The target is a bacterial DUF1499 domain-containing protein.

Target sequence: MSLFSCAGKRPSDLGVENGRLAACPSSPNCVSSEADDRIHGVPAFRLTTEPNRAWAAARQAVLDLPRTELVVDEPGYLHAECRSALMGFVDDLELHLRPDESRIEVRSASRLGYGDLGVNRRRVEGLRTNLRKLGRVE

Starting minibinder: NEKEELIELIEELIEEYEELMENGVEQIKEHIEEIIELIKNPSEESEKEIEELIEMIILALIGAIKVTKIFLEKLKELIEKLLEQ

The two are predicted to dock like this:
């Protein structure tokens, strides 16, 4: 297990490789829809509308998050930095659209190397609730 | 005025810390509730799942300690600036 954190540094290994988001590290400060274990797993966003319409709503929902800035903004993939107000935490949020499977994969991870007090999971579930209210996901 | 701005920053820092701790407490509570359910409805996997949940609680507590240290360091900085006013 690596105890190193990229506090203040943007990770260099984010993005989509071989059709997948990066794996979560062993530390409990990461959630991913592509992880199968209890510590890291969250459900993907399962779409209920046309994929590009759902993507546009998801992108806007990310922009509406507090102190959040898009670093990469591509068709079907985004990477956002979510910053704390004063304590200096930075979390990396990624969405990856799989249009043929009617889902958006999600990964949210803190650069701090230990427990995130549930912040990343809460963020993902907040996005899911927002998109569900808009009729875009289950 | 700078003094009022520093007081507002201290208040905002306290709110951020409180929110983080509330999230952490909720996370720990959920793990405890899952442990209790596993004790009430045991299976061959229950002992392993309980051990994993205990580990997650320990990791959450370690995270809470580190967040508290950061909070206190930031609070000290703001108080020192306020005393300079």
């Amino acid at each position: 297990m690596s105890l190193f954190s990229c506090a203040g540094k943007r990770p260099s290994d984010l993005g989509v490789e071989n059709g997948r988001l990066a794996a979560c590290p062993s530390s409990p400060n990461c959630v991913s829809s592509e992880a199968d274990d209890r510590i890291h797993g969250v459900p993907a966003f399962r779409l209920t509308t046309e994929p590009n319409r759902a993507w546009a709503a998801a992108r806007q929902a990310v922009l509406d998050l507090p102190r959040t800035e898009l670093v990469v903004d591509e068709p079907g993939y985004l990477h956002a930095e979510c910053r704390s107000a004063l304590m200096g935490f930075v979390d990396d949020l990624e969405l990856h659209l799989r249009p043929d499977e009617s889902r958006i994969e999600v990964r949210s991870a803190s650069r701090l190397g230990y427990g995130d007090l549930g912040v990343n999971r809460r963020r993902v579930e907040g996005l899911r609730t927002n998109l569900r209210k808009l009729g875009r996901v289950e | 005025n700078e003094k009022e701005e520093l007081i507002e920053l201290i208040e905002e820092l306290i709110e951020e810390y409180e929110e983080l701790m509330e999230n952490g407490v909720e996370q720990i509570k959920e793990h405890i509730e899952e442990i209790i359910e596993l004790i009430k409805n045991p299976s061959e996997e229950s002992e392993k799942e309980i051990e994993e949940l205990i580990e997650m609680i320990i990791l959450a507590l370690i995270g809470a300690i580190k967040v508290t240290k950061i909070f206190l360091e930031k609070l000290k900085e703001l108080i020192e600036k306020l005393l300079e006013q």

All structures and binding changes here are computed from predicted interfaces, and none has been measured.

The first variant swaps L13E and E16Q into the starting binder, our initial template, and the prediction is a large regression. In the template, L13 rests against the target's L86 and M87, while E16 hydrogen bonds to the backbone of that same loop. The variant cannot be placed reliably on the target. Putting a charge beside greasy side chains and neutralizing a good hydrogen-bond acceptor could each be costly.

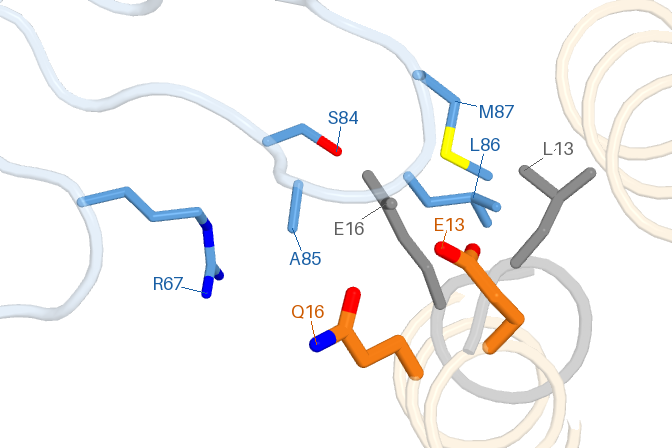
E16Q and L13E near target S84 to M87, with old side chains gray, new ones orange and target residues blue. Dashes in these pictures mark polar contacts in a single prediction; only those that persist from model to model count as bonds in the text.

Together, N23K, A60V, A64R and K74Q greatly weaken predicted affinity. V60 and R64 lean on target L117 more than the alanines do, and Q74 adds contact with target F4 and a hydrogen bond to the M87 backbone. However, binder F71 loses M87, and K23 sets a positive charge beside target R122, which may repel it. Extra contacts do not guarantee a better design.

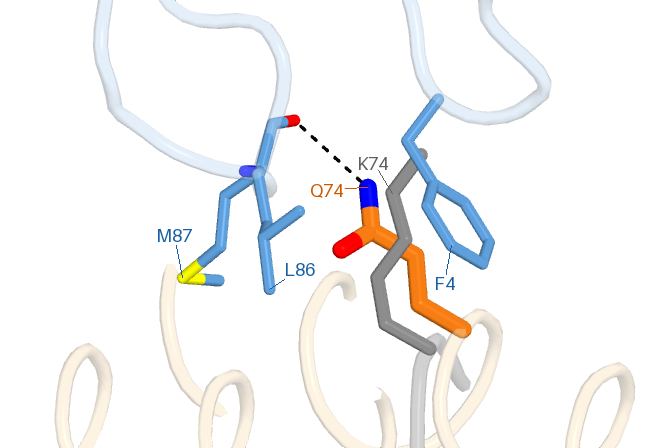
K74Q beside target F4, L86 and M87.

N23W with K74E likely disfavors complex formation, and strongly. W23 trades the asparagine's hydrogen bond to target R122 for bonds to the L117 and G118 backbone, while E74 leaves target M87 for L3. The bulky ring may fit poorly, or M87 may miss the lysine's long hydrocarbon stem.

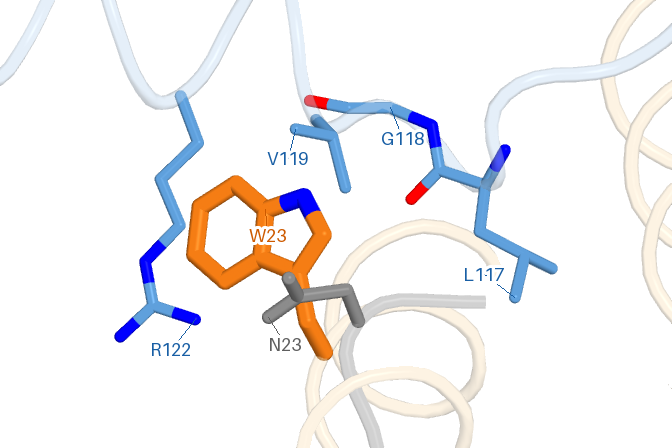
N23W with target L117, G118, V119 and R122.

The binder bearing N23T, H31Y, G63T and K66E is predicted to engage the target more tightly than the template does. T23 keeps the hydrogen bond to target R122 and also nestles against G118 and V119. T63 sits against target G115 and L117, which glycine only grazes. Y31 makes no lasting contact, and E66 gives up target Y114, which binder L59 now meets. The compact threonines plausibly fill small gaps, though neither is tested alone. This variant becomes the template.

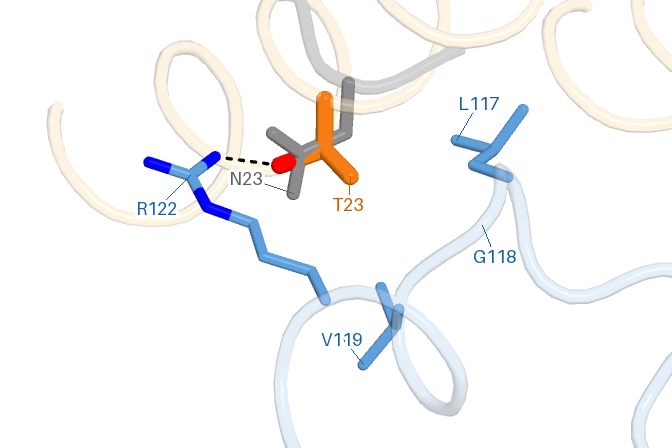
N23T with target L117, G118, V119 and R122.

With E12F, I70T, K74Y and E77K, predicted binding worsens. F12 stays on target L86 and K77 remains off the interface. T70, smaller and more polar than isoleucine, loses target F89; Y74 exchanges L86 for F4; and binder L20 and F71 both lose M87. Thinner hydrophobic cover over this target loop is a reasonable explanation.

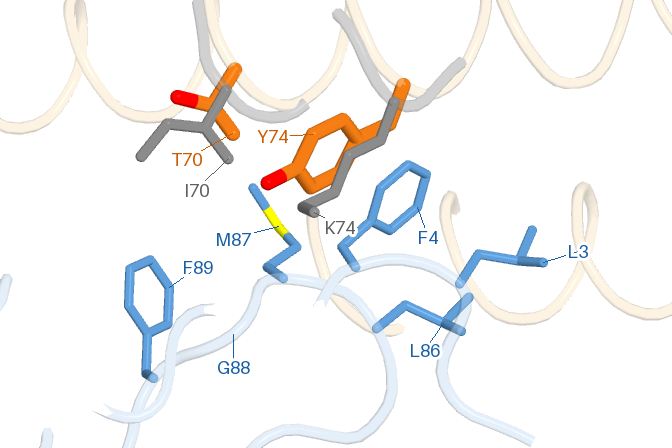
K74Y and I70T near target F4, L86, M87 and F89.

E12P, E34D, E52Y and I70V make for a predicted step back from the template. V70 still reaches target M87 and F89, and Y52 gains I39. But the shorter D34 drops the salt bridge to target R38, and P12 hardly meets L86. Proline also disrupts helices, which may be why neighboring L13 loses target M87.

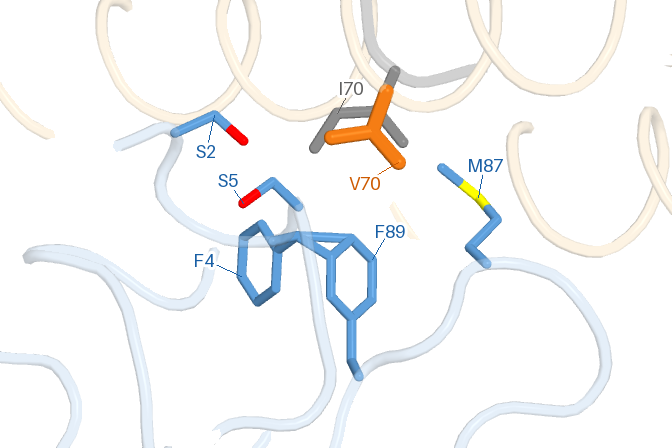
I70V near target F4, M87 and F89.

Predicted affinity falls sharply with L9F, L13Y, E16D and K81R. The new rings retain the leucines' partners, and R81 is away from the target. D16 keeps the charge but has less reach: it still bonds to the backbone of target L86 and M87, yet loses the bond to A85 and the contact with S84. Binder L20 and I70 also lose M87, suggesting that the shorter acid or the larger rings unsettle the fit.

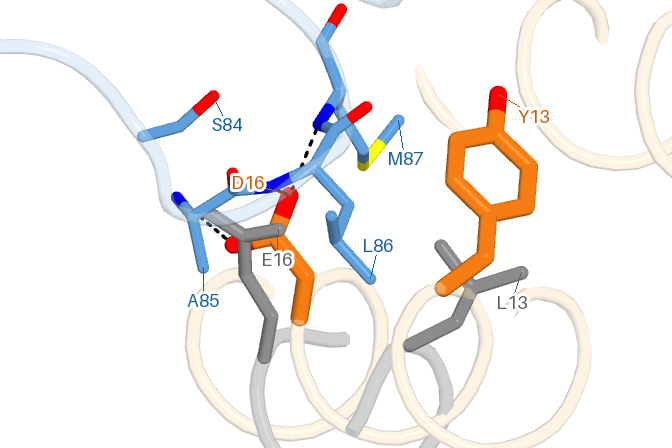
E16D and L13Y beside target S84, A85, L86 and M87.

L13V with K81L is expected to disfavor complex formation. Position 81 touches nothing steadily in either form, so suspicion falls on V13, which holds target L86 but no longer reaches M87. Binder E16 and F71 lose M87 too, although E16 gains a bond to target S84. Leucine's extra length seems to matter here.

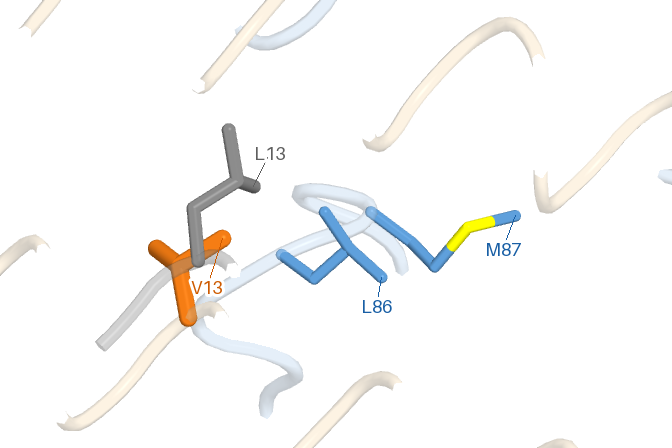
L13V with target L86 and M87.

Carrying Y31N, E51K, L59F and I70V, the binder is modelled to hold the target less tightly. Positions 31 and 51 have no stable target partners, and F59 adds target P28 to its Y114 contact. V70 shifts from target F89 to F4, and F71 again loses M87. Both variants containing V70 fall behind, hinting that isoleucine fills this spot better, though other swaps accompany it each time.

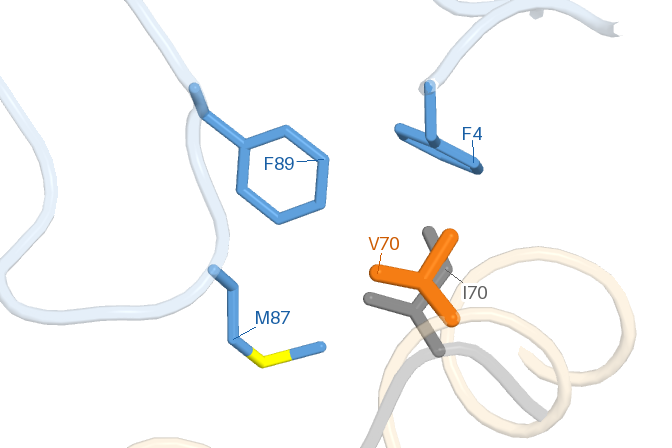
I70V with target F4, M87 and F89.

For E12V, E16Q, L20G and E26V, the computed verdict is much worse binding. No dependable arrangement of the complex emerges, so the new contacts cannot be read. The template's L20 touches target M87, and glycine removes that side chain while loosening the helix. E16Q is shared with the earlier variant that could not be placed, pointing to the glutamate's hold on the target's A85 to M87 backbone.

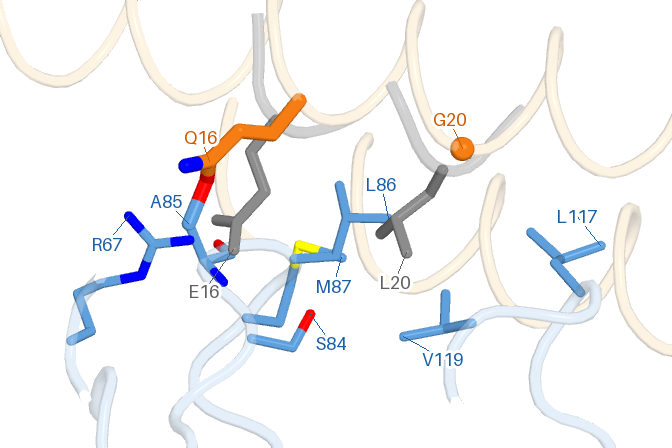
E16Q and L20G near target S84 to M87, L117 and V119.

E12M with K40E brings essentially no predicted change from the template. M12 only brushes target L86, where glutamate makes fuller contact, and position 40 stays clear of the target. Position 12 appears to be a forgiving edge of the interface. The template is kept.

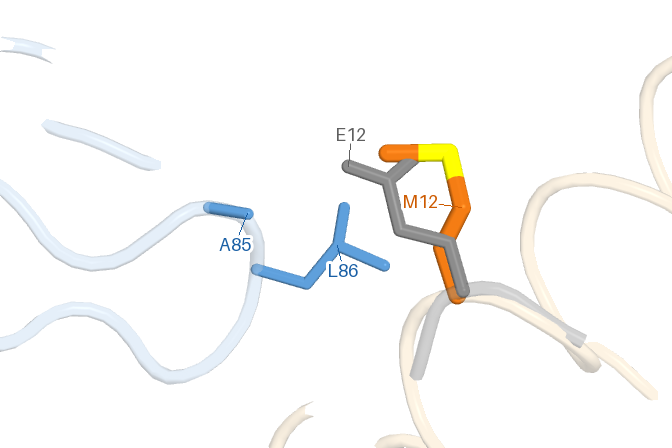
E12M beside target A85 and L86.

E26M, Q27V, L53Y and E77Y lower predicted affinity. Y53 adds a hydrogen bond to target R38 and Y77 finds L3, while V27, like the glutamine, skims L117 and G118. M26 loses a faint contact with target R122, and the backbone hydrogen bond between binder G24 and target L117 disappears. Such a bond depends on close spacing of the chains, so its loss may signal a poorer seat.

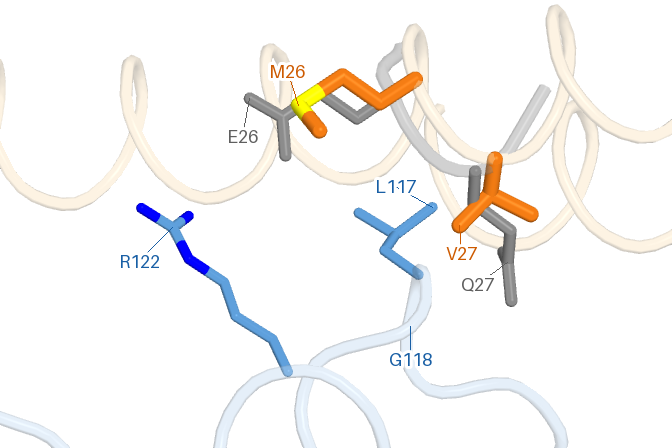
Q27V and E26M near target L117, G118 and R122.

E12D and F71Y likely work against complex formation. D12 makes only slight contact with target L86. Y71 keeps target M87 and adds F89, but binder L20 and I70 lose M87, and E16 slips from A85 toward L86. Since position 12 can give up close contact without penalty, the added hydroxyl in a greasy cluster is a plausible cause, although aspartate is also a poor helix former.

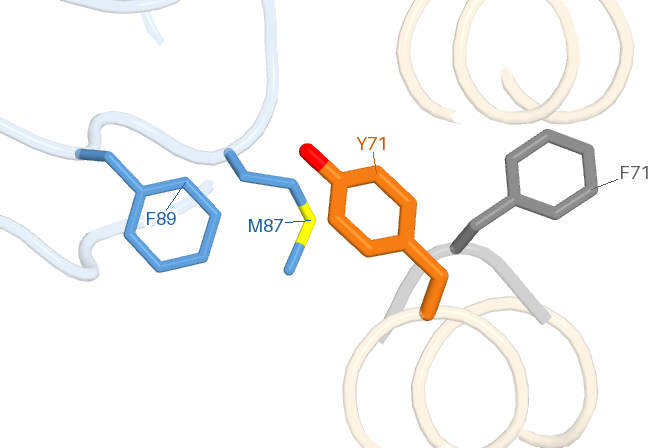
F71Y with target M87 and F89.

The binder with E34M and A60E is expected to grip the target more tightly. Where alanine scarcely reaches target L117, E60 lies against G115 and hydrogen bonds to the backbone of D116 and L117. Binder T63 gains a bond to the G115 backbone, and V67 gains target F89. M34 replaces the salt bridge to target R38 with simple packing. Backbone NH groups suit a carboxylate, so the new bonds may outweigh both that loss and the nearby negative charge of D116. Both swaps enter the template.

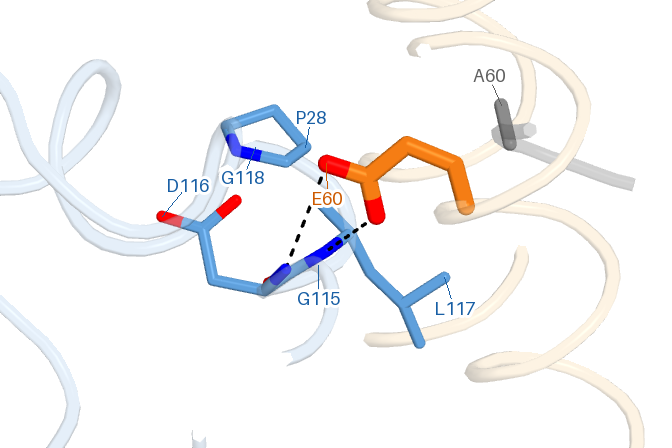
A60E with target P28, G115, D116, L117 and G118.

Predicted binding is far worse with E12A, L13Y, E16K and E60R, and the model finds no trustworthy placement for this variant. In the template, E16 and E60 each accept hydrogen bonds from a target loop's backbone. Lysine and arginine side chains are donors and cannot take over that job, so both anchors are probably lost.

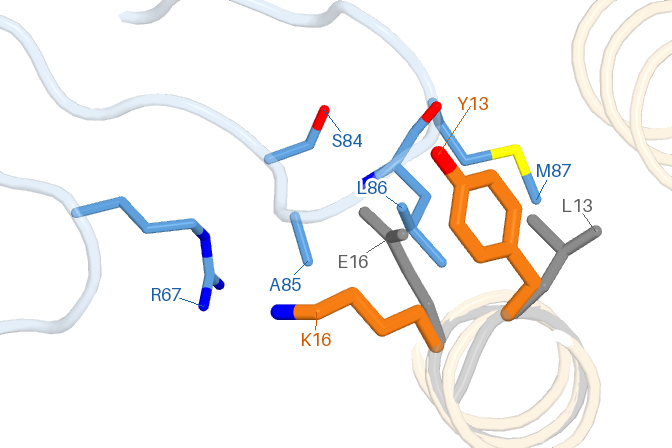
E16K and L13Y near target S84 to M87, with the variant laid onto the template's pose.

E12M, L38D and E52K give a predicted improvement on the template. Binder position 38 goes from a leucine that grazes target R38 to an aspartate that forms a salt bridge with it. K52 settles against target I39, presumably through its hydrocarbon stem, and M12 remains marginal at L86. E12M made no evident difference earlier, so the gain probably comes from one or both of the other swaps. All three are carried forward.

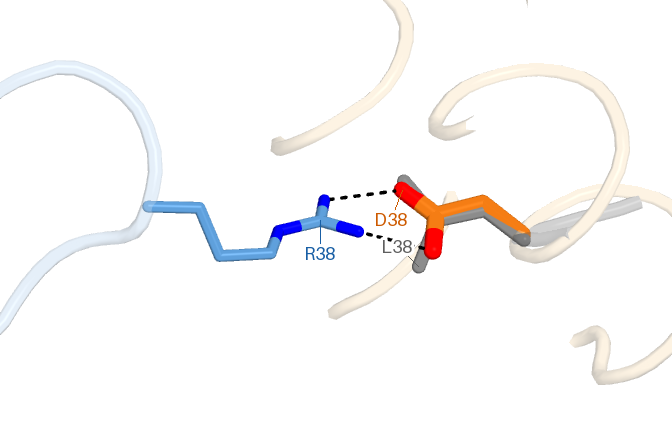
Binder L38D beside target R38.

E30Y and Y31F leave predicted affinity about as it is. Y30 now lies along target R121, and F31 against P28 and I39, firming up contacts that are tenuous in the template. The contacts do not explain why no gain follows, and neither swap is kept.

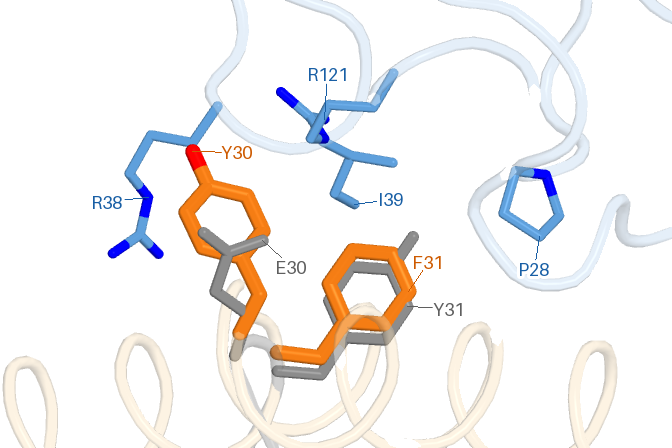
Y31F and E30Y near target P28, R38, I39 and R121.

M12Y with E49W likely leaves complex formation unaffected. Y12 is as peripheral to target L86 as the methionine. W49 gives up a salt bridge to target R38 and spreads over D37, R38 and I39, while binder L53 loses I39. The gains and losses may simply cancel, and the template stands.

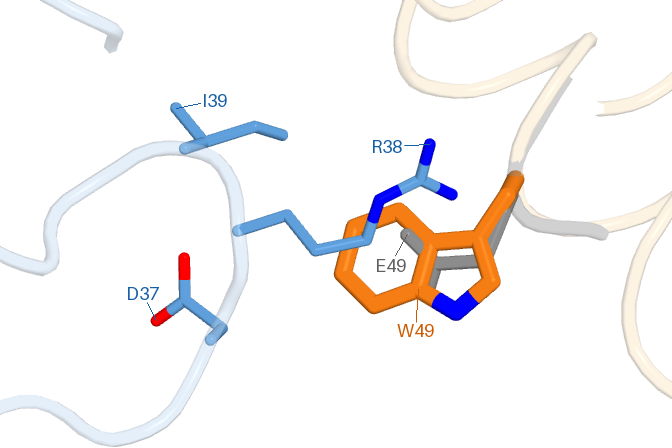
E49W with target D37, R38 and I39.

With L20Y, Q27Y and M56F, the binder is predicted to engage the target less tightly. Y20 presses on target S84, M87, F89, L117 and V119, most of which leucine touches lightly. Y27 extends from target G118 to L117 and R121, and F56 keeps P28 and I39. Binder E60 loses target P28, but little else accounts for the decline; the rings may crowd an already close fit.

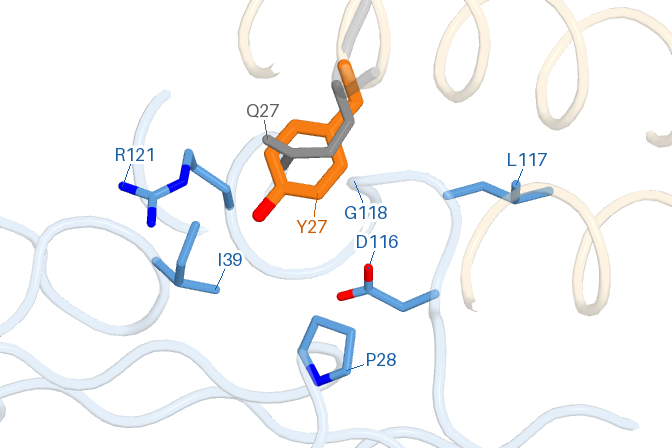
Q27Y near target D116, L117, G118 and R121.

The best design overall is the template completed by E12M, L38D and E52K, which also carries N23T, H31Y, E34M, A60E, G63T and K66E. Its modelled interface is confident, and it is predicted to bind far better than the starting binder.

Final minibinder: NEKEELIELIEMLIEEYEELMETGVEQIKEYIEMIIEDIKNPSEESEKEIEKLIEMIILELITAIEVTKIFLEKLKELIEKLLEQ

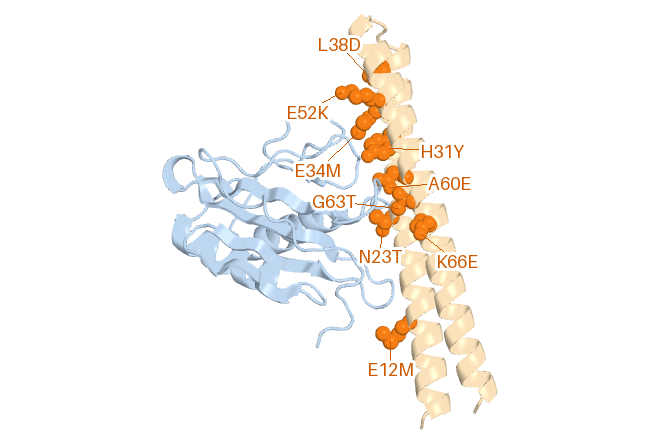
The whole final complex, with the target pale blue, the binder pale orange and side chains that differ from the start as orange spheres.

The predictions favor a binder that pairs glutamates with the backbone of two target loops and surrounds them with well-sized hydrophobic side chains. At the target's A85 to F89 loop, E16 supplies the hydrogen bonds, and every variant replacing it, even with aspartate or glutamine, fares much worse. L13, V67, I70, F71 and the stem of K74 cover target L86, M87 and F89. At the target's Y114 to R122 stretch, the favored set is E60 for the backbone, compact threonines at 23 and 63, L59 against Y114, and a close backbone approach at G24. Target R38 suits acids at binder positions 38 and 49, though 49 also tolerates tryptophan, while K52, L53 and M56 offer hydrocarbon surface to target I39.

The predictions argue against positive charges at binder positions 16 and 60, long or bulky residues at 23, shorter or more polar residues at 13 and 70, proline or new glycine in the first helix, and piling aromatic rings into snug sites. Positions 12, 30 and 31 appear more permissive. Because the swaps always come in groups, each of these preferences remains an inference.